Interviewer: The target is a flavodoxin-like domain-containing protein from Flavobacterium hydrophilum: MCFLKQNKTLIVFSSKGNSAKNSAFRILDNLNKETEILCLNDNFTLAQNLEFKNLILVCPTYGDEEMERRMEDFLVKSDWNNHQKKNFAICELGLYRGYLETEQGAGIIIKKYLLNKNLFFLGNLLSVDSIPLDDFSLIDKWSQEISSIL

The starting design is a 78-residue minibinder: SNYLDLSPGERERLFQKMLKEAEEHARLVKELMGASEERFEAAKPVIRARLREFLEGGMPPLQAKKEIQRIVAELIDQ

Predicted starting complex, target first:
Amino acid sequence: MCFLKQNKTLIVFSSKGNSAKNSAFRILDNLNKETEILCLNDNFTLAQNLEFKNLILVCPTYGDEEMERRMEDFLVKSDWNNHQKKNFAICELGLYRGYLETEQGAGIIIKKYLLNKNLFFLGNLLSVDSIPLDDFSLIDKWSQEISSIL
Amino acid sequence: SNYLDLSPGERERLFQKMLKEAEEHARLVKELMGASEERFEAAKPVIRARLREFLEGGMPPLQAKKEIQRIVAELIDQ
């Protein structure tokens, strides 16, 4: 049986604080396509049943361990095997003093992982300094570009 | 947008469709967040009231859907 997947976009974010949530909802505001937004938690089994064409991930790069773990668990436990090609885009947050001490940011790791799962990368990786997050202009510009190619 | 341009019957059908979709979204959020059934049931009348307010006020359906998802997150995703 062939599932006809709608051109549905799913935004997922993982955050203990407000920066990823606010960024994710700002992205939602800029999309002109049918979109659903979800916060990741420990119930990943339910997430693997989600139907989508486009995935937008919003994640802290240097959030606390719980936040990184939830995004990692989502990526590892989700079932990426299906017949329809899926697209993805990445917005990473929290690129301040701690980011300079890492060899790879979380966004690059996520990108490599999903490329290896045969998803198609949309646009450019967005990296936004979220401490403080008081200027949404980069998110707005990026989101509008993503919306145009969904 | 198109909601206020619809006939009364078409408005009611669209409203019920959007309400069903909003409640399905809220249940998914409730399940993912591990929220109680009580919290989900308490959210439903708020979702219904706010969706009606948005559409009757002329908000485009796509925008109303986005605003409802923000409300669901405030009600359940805490």

Where do they meet?

Designer: The binder's first helix lies against the target's strand residues E36 and L38. Its third helix meets the target's F25, L28 and D29 and the stretch through I37. Every structure and change in binding here is computed, not measured.

Interviewer: What does the substitution K66M do?

Designer: Binder K66 hydrogen-bonds to the backbone of target L28, D29 and L31. Methionine ranks far lower, with no reliable pose. The lysine probably caps the end of that target helix, which methionine cannot do.

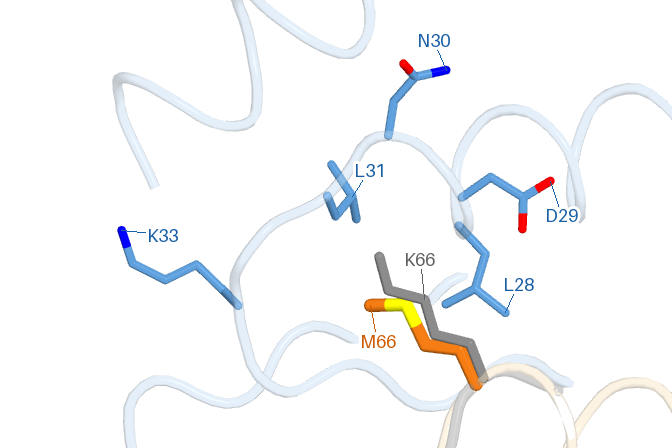
K66M overlaid on the earlier pose near target L28, D29 and L31, with the old side chain gray, the new orange and target residues blue. Only one of the repeated predictions is pictured each time, with dashes for its possible hydrogen bonds; only those that persist from model to model count as bonds in the text.

Interviewer: And L28F/L32R/M33F?

Designer: The two leucines pack against target L38, and M33 against target N41. The variant is far inferior by the score, and its placement is uncertain. Bulk or charge may disturb the hydrophobic patch, but no single substitution can be blamed.

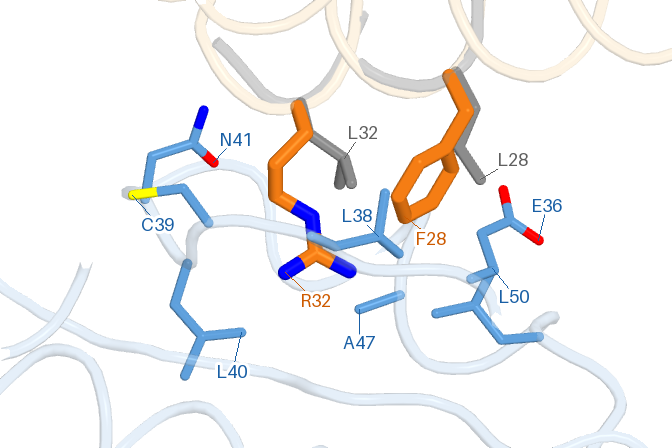
L28F/L32R overlaid on the earlier pose near target L38, N41 and L50.

Interviewer: What about K66W?

Designer: This replaces the lysine that bonds to the target backbone. It is expected to hurt badly, leaving no convincing pose. A bulky indole presumably cannot reproduce the amine's several hydrogen bonds.

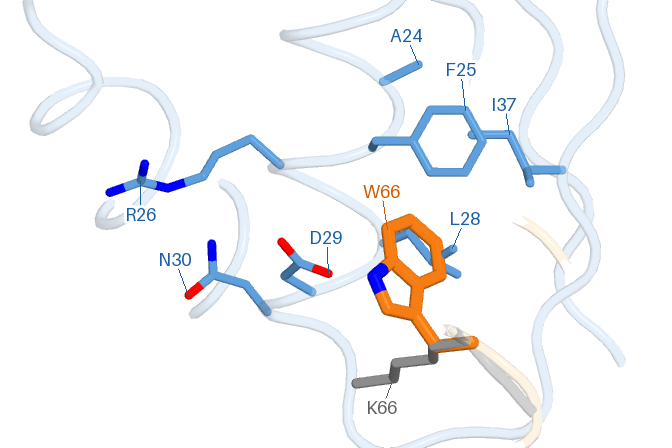
K66W overlaid on the earlier pose near target F25, L28 and D29.

Interviewer: How does L28E/E31R/M33L fare?

Designer: Binder L28 touches target L38 and L50, E31 grazes N43 and L46, and M33 rests on N41. The combination ranks far lower and yields no dependable pose. Putting a charge among leucines is one plausible cause.

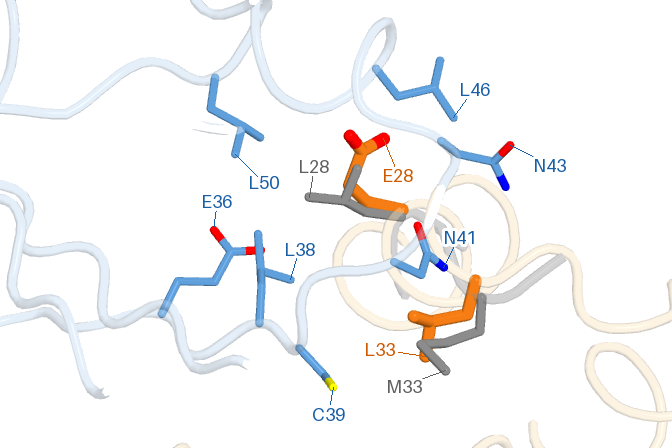
L28E/M33L overlaid on the earlier pose near target L38, N41 and L50.

Interviewer: R70K keeps its charge. What happens?

Designer: R70 lies on target F25 and forms a salt bridge with D29. Lysine is predicted to destabilize the complex greatly, leaving the pose unresolved. Arginine's reach and flat guanidinium group may be needed to serve both partners.

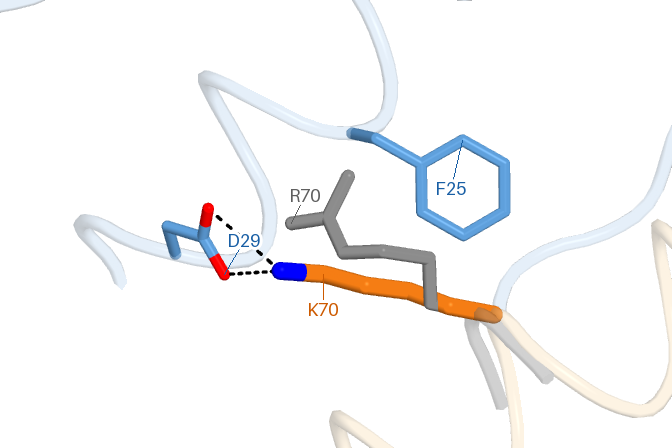
R70K with target F25 and D29.

Interviewer: And K65E?

Designer: K65 packs against target E34 in a salt bridge. Glutamate is far inferior by the score, with no trustworthy pose, probably because attraction becomes repulsion.

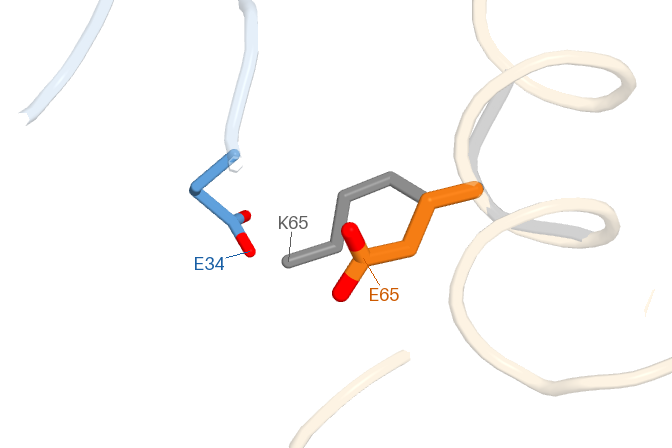
K65E overlaid on the earlier pose beside target E34.

Interviewer: What does M33Q do?

Designer: M33 packs against target N41. Glutamine ranks higher and becomes the current lead. It hydrogen-bonds to target K16 and the backbone of C39, suggesting that this polar spot suits an amide.

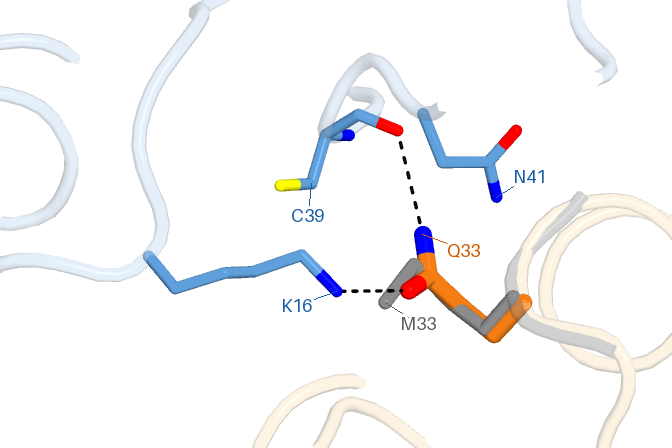
M33Q with target K16, C39 and N41.

Interviewer: And K17E?

Designer: K17 has no lasting target contact. The variant ranks about level and is not kept. Glutamate makes no steady contact either, which probably explains the indifference.

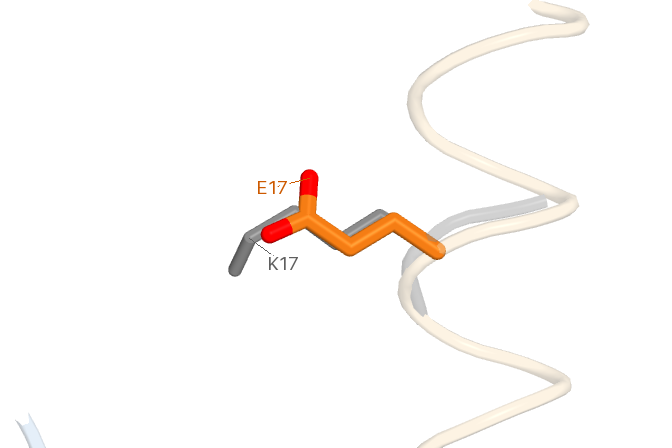
K17E, with no target residue near enough to draw.

Interviewer: What about Q33K/K65A/Q69E?

Designer: Q33 bonds to target K16 and C39, K65 pairs with E34, and Q69 bonds to the backbone of T35 and I37. The set is expected to hurt severely, and no clear pose emerges. Several polar links are probably disrupted together, so their shares are unknown.

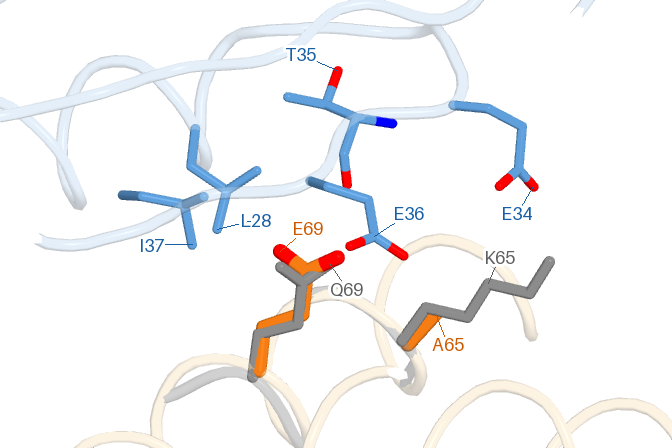
K65A/Q69E overlaid on the earlier pose near target E34, T35 and I37.

Interviewer: How does A73Y fare?

Designer: A73 touches target F25. Tyrosine is predicted to stabilize the complex and joins the current lead. It keeps F25, reaches L38 and C39, and hydrogen-bonds to the C39 backbone, apparently filling space that alanine leaves empty.

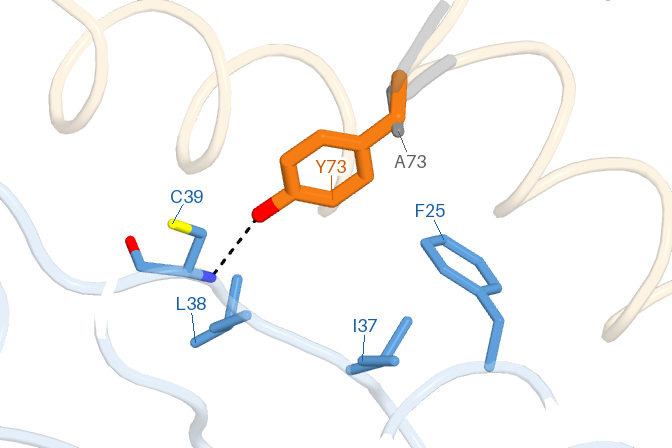
A73Y with target F25, L38 and C39.

Interviewer: And K65S?

Designer: It removes the salt bridge to target E34 and ranks lower. Serine finds no steady partner, and binder Q33 loses its bond to target C39. Nothing at position 65 seems to replace the lysine's contribution in this design.

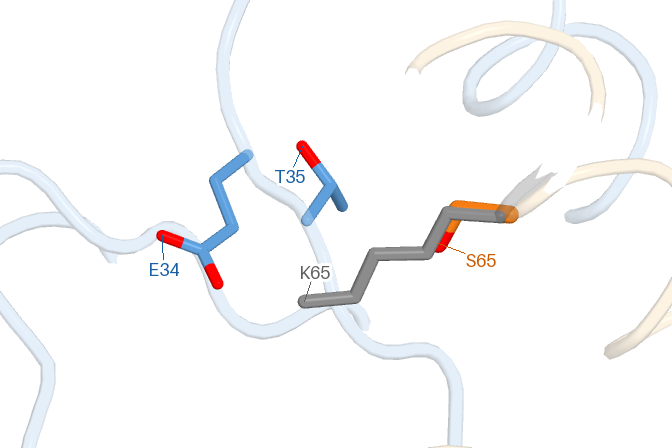
K65S with target E34 and T35.

Interviewer: What does L28Y do?

Designer: Binder L28 now packs against target L38. Tyrosine is far inferior by the score. It retains L38 and adds L50, while binder E31 loses target L46. The ring may fit poorly despite the added contact.

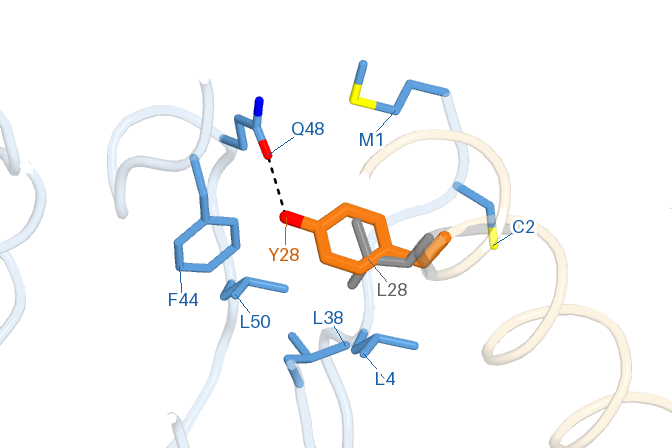
L28Y with target L38, F44 and L50.

Interviewer: And the smaller L28V?

Designer: Replacing that leucine against target L38 with valine is expected to hurt. Valine touches target L38 and L46, while binder E31 loses a backbone hydrogen bond with N43. Its shorter reach or weaker helix preference could be responsible.

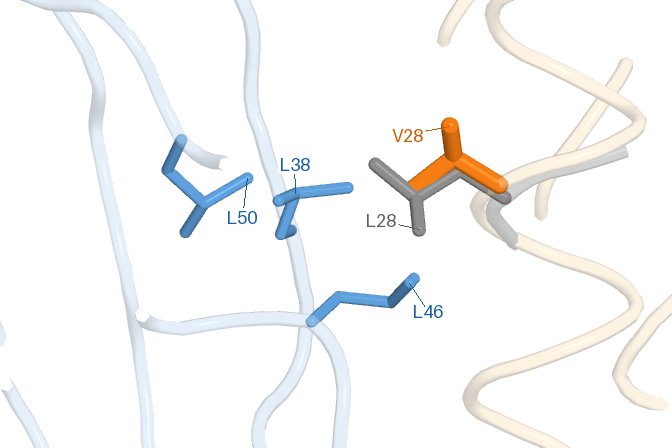
L28V with target L38, L46 and L50.

Interviewer: What about L28M?

Designer: The same leucine on target L38 gives way to a flexible chain, which ranks far lower. Methionine still touches L38, though binder E31 loses both target N43 and L46. Contacts hardly explain so large a drop; leucine's exact shape seems to matter.

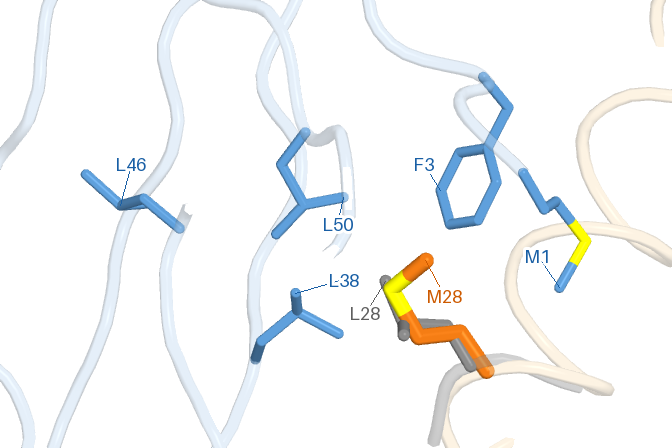
L28M with target L38, L46 and L50.

Interviewer: How does R13E/E21F/E23D fare?

Designer: None of the three has a steady target contact beforehand. Together they are superior by the score and enter the current lead. F21 brushes target E34 and T35, while E13 and D23 make no steady contact. Binder Y73 gains target F13 and K21, and binder H25 switches its hydrogen bond from I37 to E36. The interface may settle differently, but the credit cannot be divided.

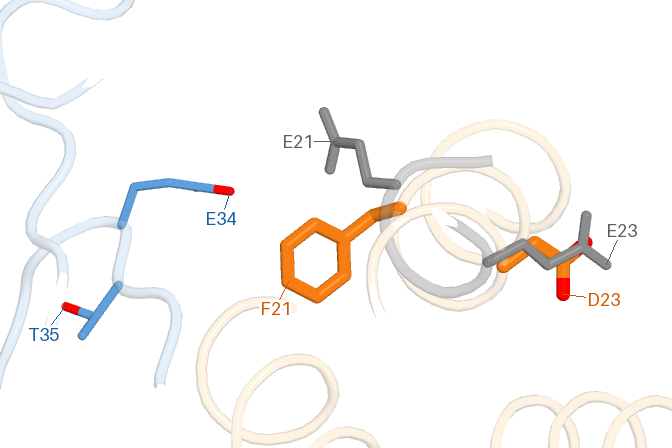
E21F/E23D with target E34 and T35.

Interviewer: And L32A/K65E/K66N?

Designer: Binder L32 packs on target L38 and F44, K65 pairs with E34, and K66 bonds to the helix end. The trio is predicted to destabilize the complex greatly, with no credible pose. Lost packing, repulsion and a shortened cap could all contribute.

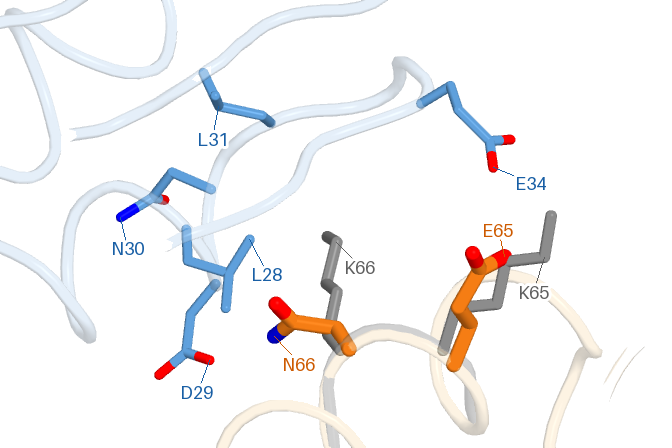
K65E/K66N overlaid on the earlier pose near target D29, L31 and E34.

Interviewer: What about Q33R/L62N/K66Y?

Designer: Q33 bonds to target K16 and C39, L62 rests on N32, and K66 holds the helix end. The variant ranks far lower and cannot be placed with confidence. That fits the other K66 replacements, though arginine near target K16 may also count.

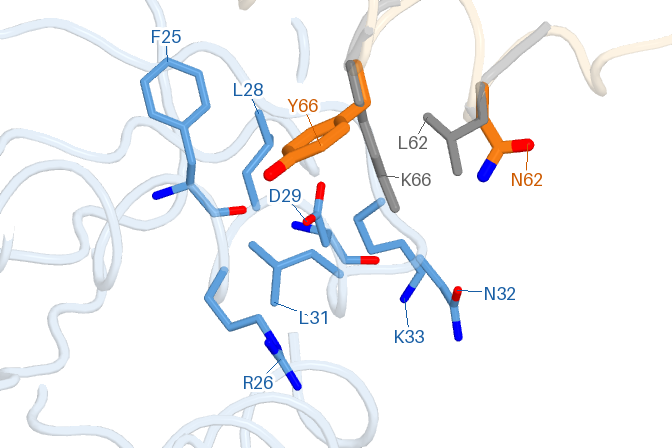
L62N/K66Y overlaid on the earlier pose near target D29, L31 and N32.

Interviewer: What does K65S do in the current lead?

Designer: The lysine still pairs with target E34. This time serine is expected to help, and it is kept. It now packs against target M1. Since the earlier K65S trial, only R13E/E21F/E23D has been added, so that background apparently changes what position 65 prefers.

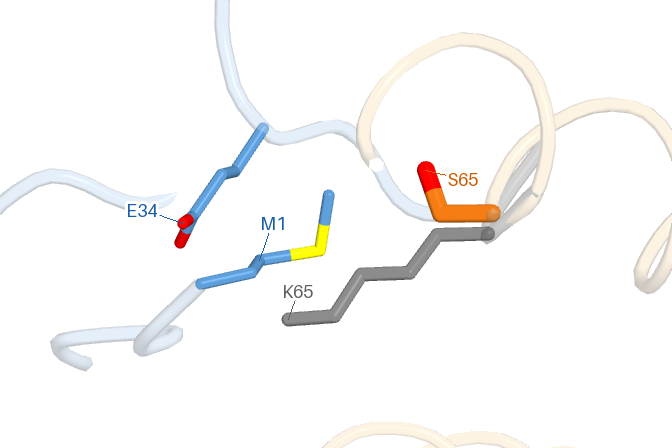
K65S with target M1 and E34.

Interviewer: And M18S?

Designer: Binder M18 packs against target M1. Serine is far inferior by the score. It has no steady contact, binder F21 loses target F3, and Y73 loses F13. Methionine probably helps hold the target's N-terminus in a hydrophobic cluster.

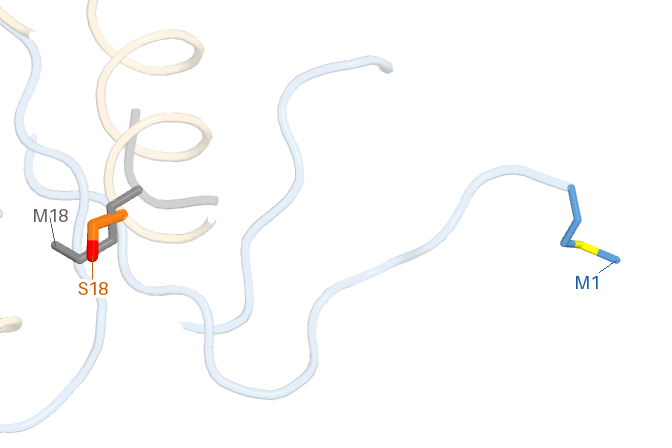
M18S with target M1.

Interviewer: Which design ranks highest overall?

Designer: The one carrying R13E/E21F/E23D/M33Q/K65S/A73Y, which ranks far above the start and has a confidently predicted interface: SNYLDLSPGEREELFQKMLKFADEHARLVKELQGASEERFEAAKPVIRARLREFLEGGMPPLQASKEIQRIVYELIDQ

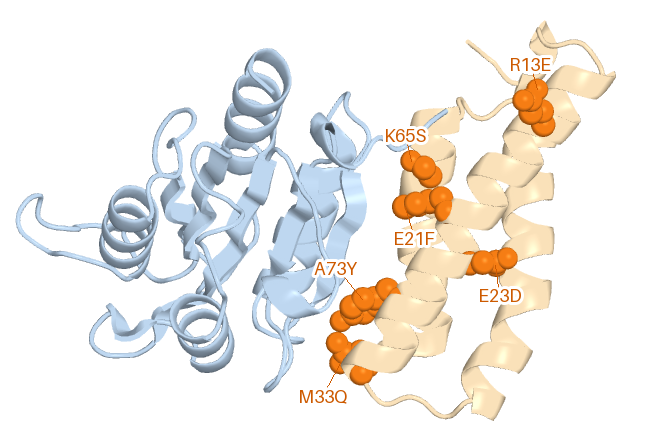
The whole final complex, with the target pale blue, the binder pale orange and side chains that differ from the start as orange spheres.

Interviewer: What does this target want from a binder?

Designer: On the third helix, the predictions favor lysine at 66 for the target's helix end, arginine at 70 for F25 and D29, and tyrosine at 73 for F13, K21 and F25. Binder Q69 bonds to the target's strand backbone, though no trial isolates it.

On the first helix, they favor leucine at 28 against target L38, glutamine at 33 for K16 and C39, and methionine at 18 against M1. Binder F21 on target F3, H25 on E36 and L32 on L38 and F44 also line the interface, but their separate worth is untested.

Position 65 depends on context, with serine favored over lysine only once R13E/E21F/E23D is present. The predictions argue against glutamate there, against replacing binder K66 or R70, against shrinking M18, and against assuming that another hydrophobic side chain can stand in for binder L28.